A tyrosine sits on a strand of the DUF4251 domain-containing protein from Cytophagales, with a leucine and two arginines nearby. That patch is the target for a 67-residue helical minibinder.

Target sequence: MKIYKILLLGLALLFAAQTGWAQTSKREQRKIEKAEKQRLKEEERQRNRDMVLNLVKDQTYVLEATTLAGRYGQLFPASPTTNFIKVEGDQIIIQTANNVGIGYNGLGGITISGNIREYQVNQDKGGASVFIRFYDPLLGLSTLNLSVQESGYARATVLGNWGGRVTFQGQFVALEESRVFKGRTII

Starting binder: DAFDDALDALYEIYKEGFADDNPDTAFLREEADIAYEMAKKSEDPEKRLAYMLGLLRTIIRLYRARQ

All structures and binding outcomes here are computed, and none has been checked by experiment.

The binder's second helix lies across the target's Tyr135 and Leu141 and forms salt bridges with Arg117 and Arg133, while its third helix meets the loop around Pro137. Each step changes the binder and is compared with the incumbent, the best design so far.

## Step 1: E46D

True or false: with E46D, the binder no longer binds as well as the incumbent.

Prediction: false; it binds about as well. The binder's Glu46, on helix 3, only grazes the target's Ile187, and the shorter aspartate does the same with the same charge. The incumbent stays.

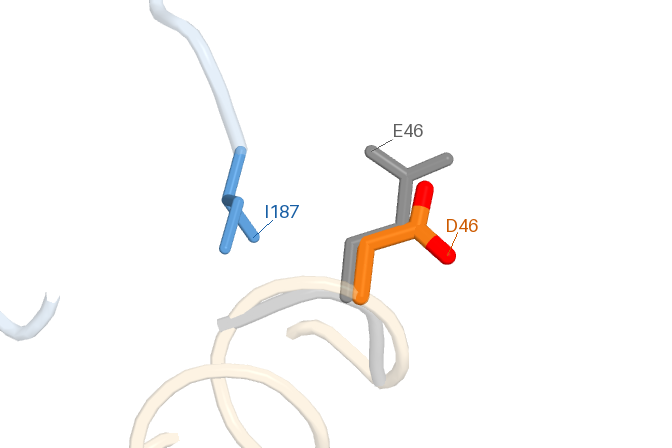
E46D beside the target's Ile187, with the old side chain in gray, the new one in orange and target residues in blue. Throughout, dashed lines are the polar contacts of just the one model drawn; only those that persist from model to model count as bonds in the text.

## Step 2: F27E + E31N + R61A

How is binding affected by F27E + E31N + R61A?

Prediction: negatively, and the model cannot place the binder reliably. On helix 2, Phe27 rested against the target's Leu141 and Asn161, while Glu31 lay along Tyr135, Gly140 and Leu141, hydrogen bonding to the Leu141 backbone and Asn161. Arg61, on helix 3, was marginal. Charging the first position or shortening the second could explain the loss. None is kept.

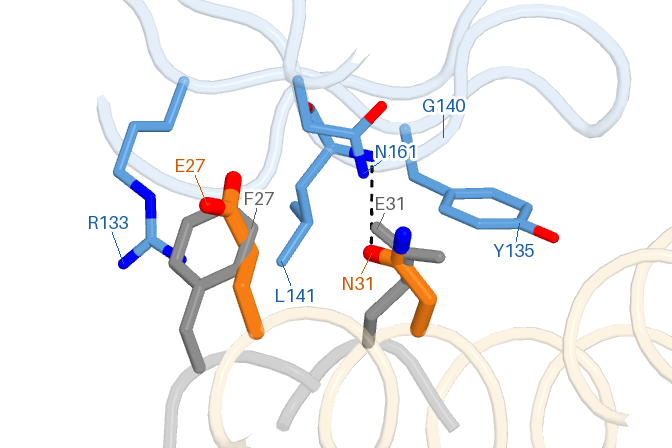
E31N and F27E near the target's Tyr135, Leu141 and Asn161.

## Step 3: F27I

What's F27I likely to do to binding?

Prediction: likely enhance it. Isoleucine only brushes the target's Leu141, less contact than phenylalanine made, so the contacts don't explain the gain. A compact hydrophobic side chain may simply fit this edge more easily. F27I joins the incumbent.

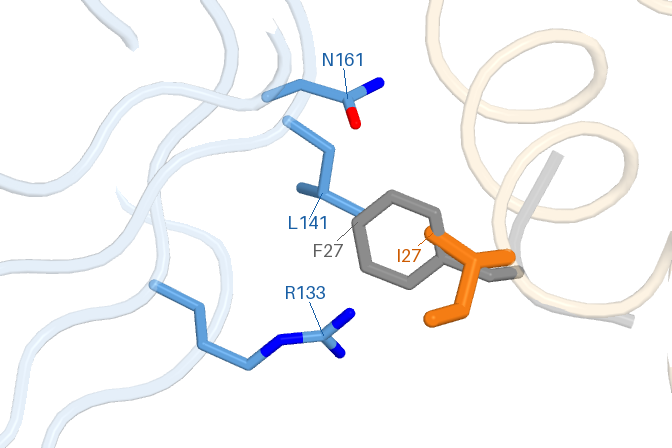
F27I with the target's Arg133, Leu141 and Asn161.

## Step 4: E37K + R61K

Any binding penalty from E37K + R61K?

Prediction: yes, a penalty. The binder's Glu37, on helix 2, paired with the target's Arg117; lysine brings a like charge and finds no lasting partner. Position 61 also trades its contact with the target's Trp162 for a faint one with Asn161. The broken salt bridge is a plausible cause, though not isolated. Both are dropped.

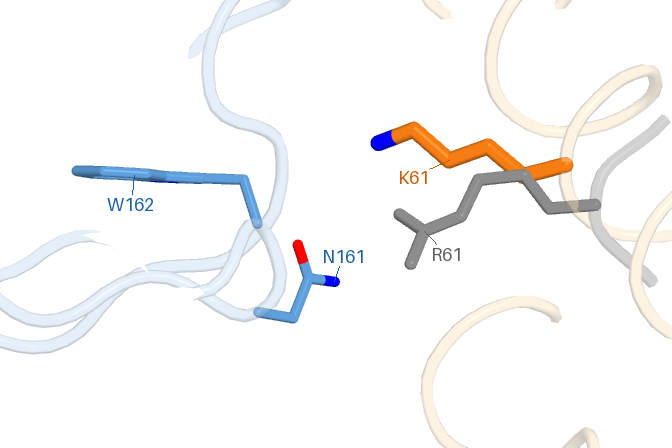
R61K near the target's Asn161 and Trp162.

## Step 5: E31K + E37M

Would swapping the incumbent for the E31K + E37M variant improve binding?

Prediction: no, a large setback, with no dependable pose. Lysine cannot accept hydrogen bonds as the binder's Glu31 did, and neutral methionine cannot form the salt bridge to the target's Arg117. Either loss could matter, and both glutamates stay.

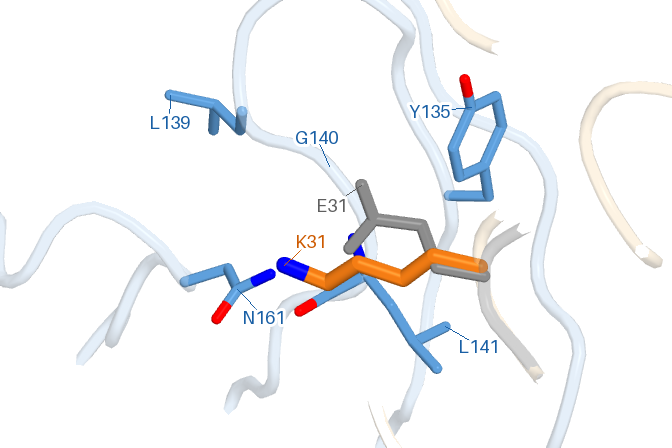
E31K laid onto the incumbent's pose, near the target's Tyr135, Gly140, Leu141 and Asn161.

## Step 6: F18Y + D20G + Y51W

Had the incumbent carried F18Y + D20G + Y51W, would it hold the target more firmly?

Prediction: no, about as firmly as before. Positions 18 and 20, in helix 1 and the following loop, stay off the interface. On helix 3, tryptophan keeps Tyr51's contacts with the target's Tyr135 and Pro137 and adds Gly114. The binder's Leu53 settles against the target's Ile187, but Glu31 loses its bond to Asn161. Gains and losses may cancel, and the incumbent stands.

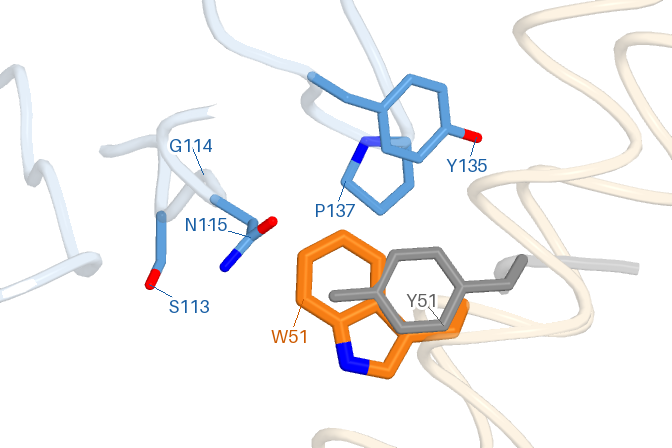
Y51W with the target's Gly114, Tyr135 and Pro137.

## Step 7: I34R

True or false: with I34R, the binder no longer binds as well as the incumbent.

Prediction: true; it binds far less well, and its placement becomes uncertain. The binder's Ile34, in the middle of helix 2, nestled among the target's Arg117, Tyr135 and Leu141. Arginine probably fails by putting a long, positive side chain into a hydrophobic spot beside another arginine. Ile34 stays.

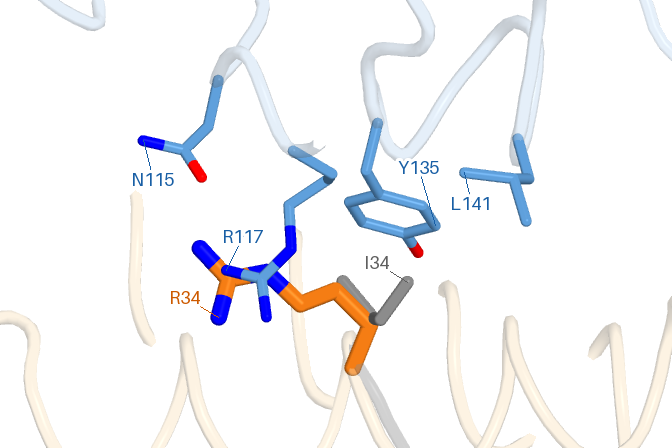
I34R laid onto the incumbent's pose, among the target's Arg117, Tyr135 and Leu141.

## Step 8: L55R

How is binding affected by L55R?

Prediction: negatively. Leucine and arginine alike hardly reach the target's Tyr135 from this helix 3 position, yet the binder shifts and its Glu31 loses the hydrogen bond to Asn161. The effect looks indirect, perhaps through the way the helices sit together. Leu55 is retained.

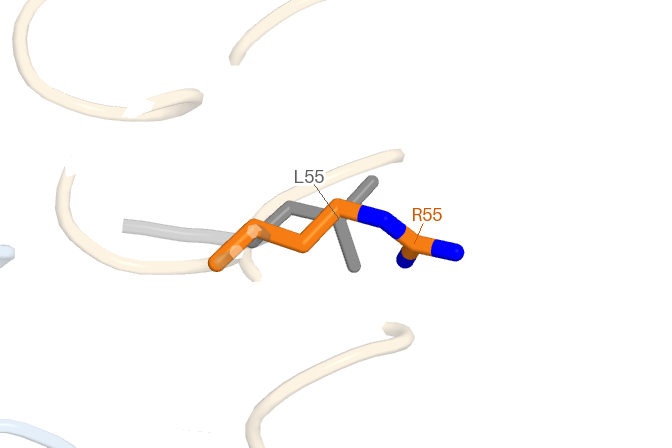
L55R, with no target residue close enough to be drawn.

## Step 9: L28F + I34K

What's L28F + I34K likely to do to binding?

Prediction: likely diminish it sharply, leaving no trustworthy pose. The binder's Leu28, on helix 2, only skimmed the target's Asn161. Lysine at 34 echoes step 7, again suggesting that positive charge is unwelcome between the target's Arg117, Tyr135 and Leu141, although L28F may contribute. Neither is kept.

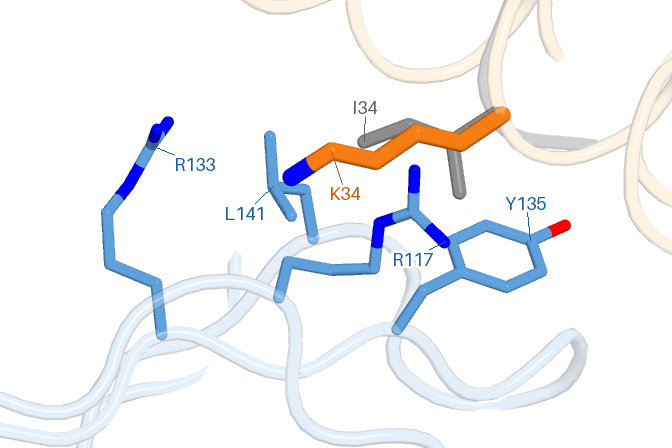
I34K laid onto the incumbent's pose, near the target's Arg117, Tyr135 and Leu141.

## Step 10: D1S + M38L + Y51W

Any binding penalty from D1S + M38L + Y51W?

Prediction: none; it's a bonus. The binder's first residue remains off the interface. On helix 2, Leu38 keeps methionine's contact with the target's Asn115 and adds Tyr135, while Trp51 again extends to Gly114. Closer hydrophobic cover around the tyrosine may be the reason. Y51W brought no net gain with its step 6 companions, but no change is tested alone here. All three are carried forward.

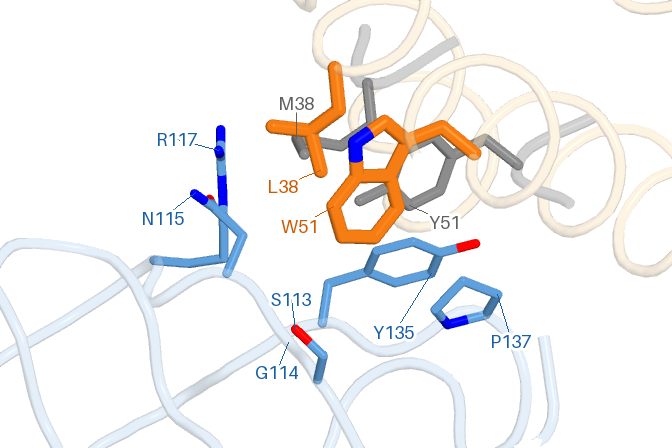
Y51W and M38L around the target's Gly114, Asn115, Tyr135 and Pro137.

## Step 11: E30D + E31Y + L53Y

Would swapping the incumbent for the E30D + E31Y + L53Y variant improve binding?

Prediction: no, a severe setback, with no reliable placement. The binder's Glu30, on helix 2, formed a salt bridge with the target's Arg133 and leaned on Leu141; aspartate may be too short to do both. Tyrosines also replace the hydrogen-bonding Glu31 and the peripheral Leu53, near the target's Ile187, so blame cannot be assigned. The incumbent stays.

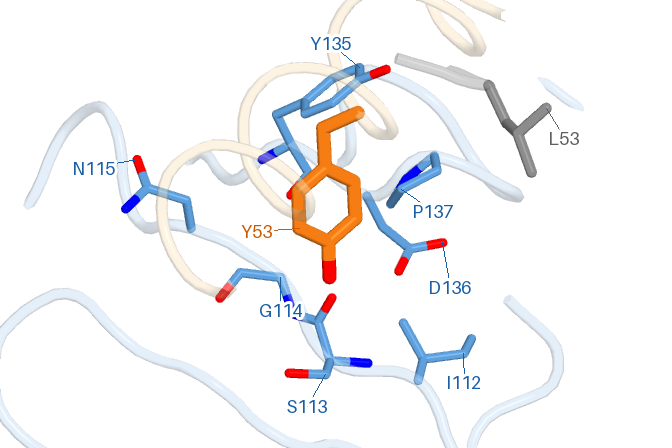
L53Y laid onto the incumbent's pose, near the target's Ile112, Tyr135 and Pro137.

## Step 12: E30Y + E31L

Had the incumbent carried E30Y + E31L, would it hold the target more firmly?

Prediction: no, far less firmly, and the model settles on no convincing pose. Tyrosine cannot supply the charge that paired with the target's Arg133, and leucine's side chain cannot hydrogen bond to the Leu141 backbone. Hydrophobic bulk appears a poor substitute for this pair of glutamates. Both changes are discarded.

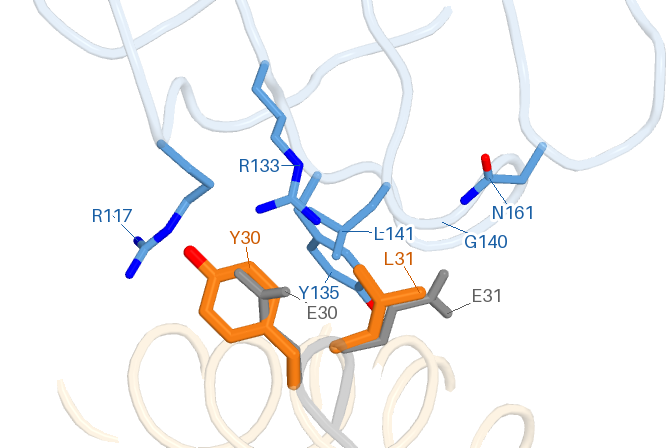
E31L and E30Y laid onto the incumbent's pose, near the target's Arg133, Tyr135 and Leu141.

## Step 13: I27T + L38F

True or false: with I27T + L38F, the binder no longer binds as well as the incumbent.

Prediction: true; it binds much less well, and its position is in doubt. Threonine makes the binder's light contact with the target's Leu141 and Asn161 more polar, while phenylalanine may crowd the space Leu38 filled against Asn115 and Tyr135. The two effects can't be separated, and neither change stays.

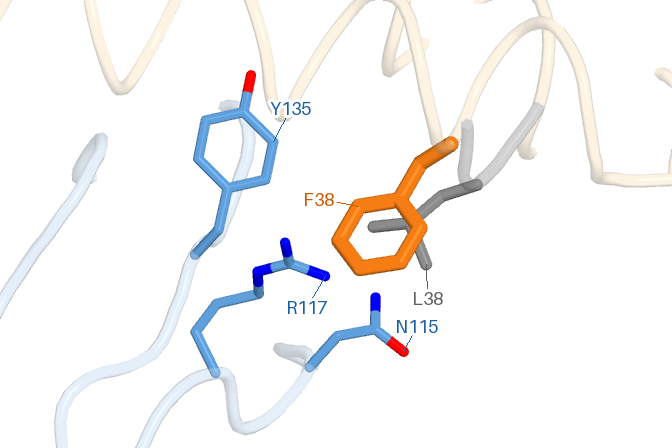
L38F with the target's Asn115, Arg117 and Tyr135.

## Step 14: K47R + R66T

How is binding affected by K47R + R66T?

Prediction: positively. On helix 3, Lys47 only grazed the target's Gln91, whereas arginine, with its longer reach and extra donors, hydrogen bonds to the Ser113 backbone. The binder's Trp51 also gains contact with the target's Asn115. Position 66 is off the interface before and after, so K47R is the likelier contributor, though untested alone. Both join the incumbent.

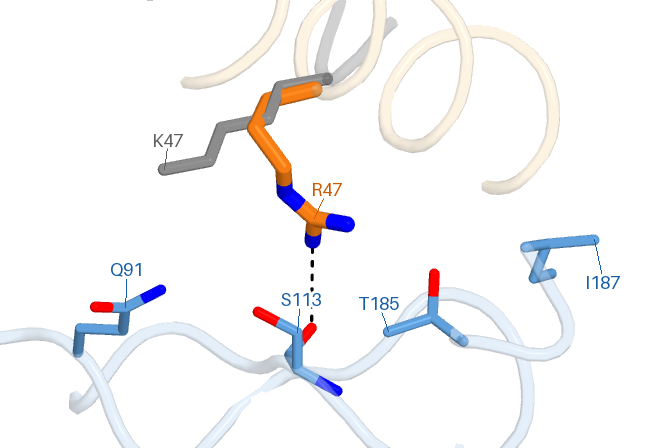
K47R near the target's Gln91, Ser113, Thr185 and Ile187.

## Step 15: I27S

What's I27S likely to do to binding?

Prediction: likely diminish it. Serine, like isoleucine, just brushes the target's Leu141 and Asn161. The binder's Glu31 regains its bond to Asn161, but Trp51 loses Asn115. These contacts give no clear explanation, though the results at 27 fit a preference for a medium-sized hydrophobic residue. Ile27 stays.

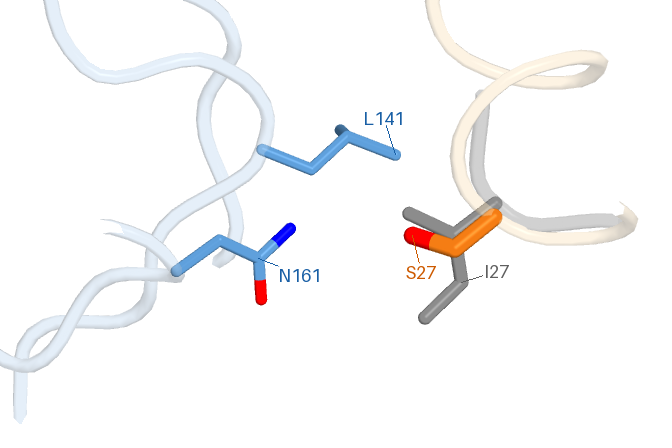
I27S beside the target's Leu141 and Asn161.

## Step 16: A35L

Any binding penalty from A35L?

Prediction: yes, a heavy one, with no credible pose remaining. The binder's Ala35, on helix 2, sat directly against the target's Tyr135. There is probably room for little more than a methyl group, so leucine would push the helix away. The alanine is kept.

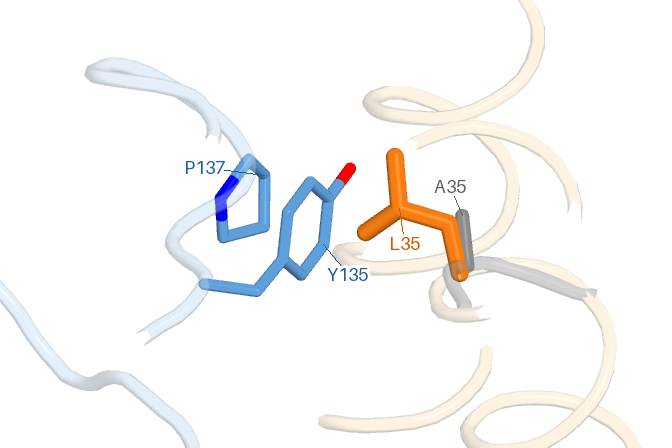
A35L laid onto the incumbent's pose, by the target's Tyr135 and Pro137.

## Step 17: E37F + R57L

Would swapping the incumbent for the E37F + R57L variant improve binding?

Prediction: no, a major setback. The binder loses Glu37's salt bridge to the target's Arg117, along with the hydrogen bond from Arg57, on helix 3, to the Leu138 backbone. It adopts a different pose, with Phe37 against the target's Leu139, Asn161 and Trp162 and Leu57 making no stable contact. Those two polar links may have helped fix its orientation. Neither change is kept.

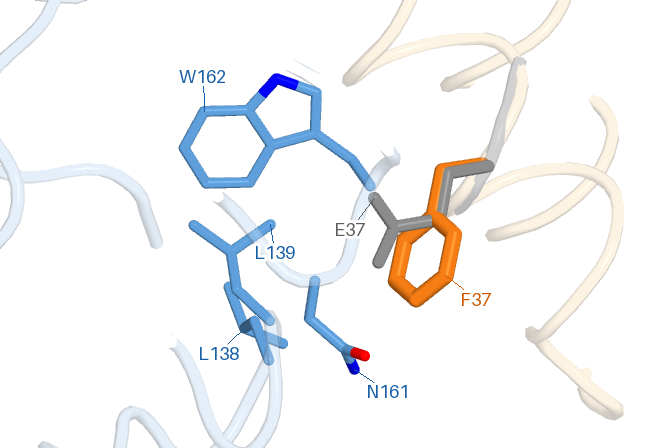
E37F near the target's Leu139, Asn161 and Trp162, with the old binder laid onto the new pose.

## What the target wants

The best design overall comes from step 14 and carries D1S + F27I + M38L + K47R + Y51W + R66T. It is predicted to bind far better than the start, with a confidently modelled interface.

Final binder: SAFDDALDALYEIYKEGFADDNPDTAILREEADIAYELAKKSEDPERRLAWMLGLLRTIIRLYRATQ

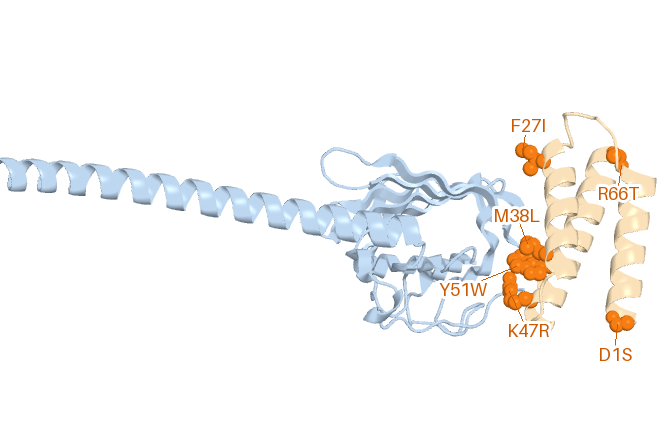
The whole final complex, with the target in pale blue, the binder in pale orange and side chains that differ from the start as orange spheres.

The predictions favor close hydrophobic cover around the target's Tyr135: isoleucine at binder position 34, a small alanine at 35, leucine at 38 and an aromatic ring at 51, here tryptophan. At the edge by the target's Leu141, position 27 does better with isoleucine than with phenylalanine or serine.

Around that center, they favor glutamates at 30 and 37 facing the target's Arg133 and Arg117, and another at 31 for the Leu141 backbone. Arginines at 47 and 57 reach the backbone of the target's Ser113 and Leu138. The evidence for these polar positions comes from combined changes, so their individual worth is less certain.

The models argue against positive charge at 34, extra bulk at 35, arginine at 55 and giving up the three interface glutamates, since every variant that replaced one was predicted to bind less well.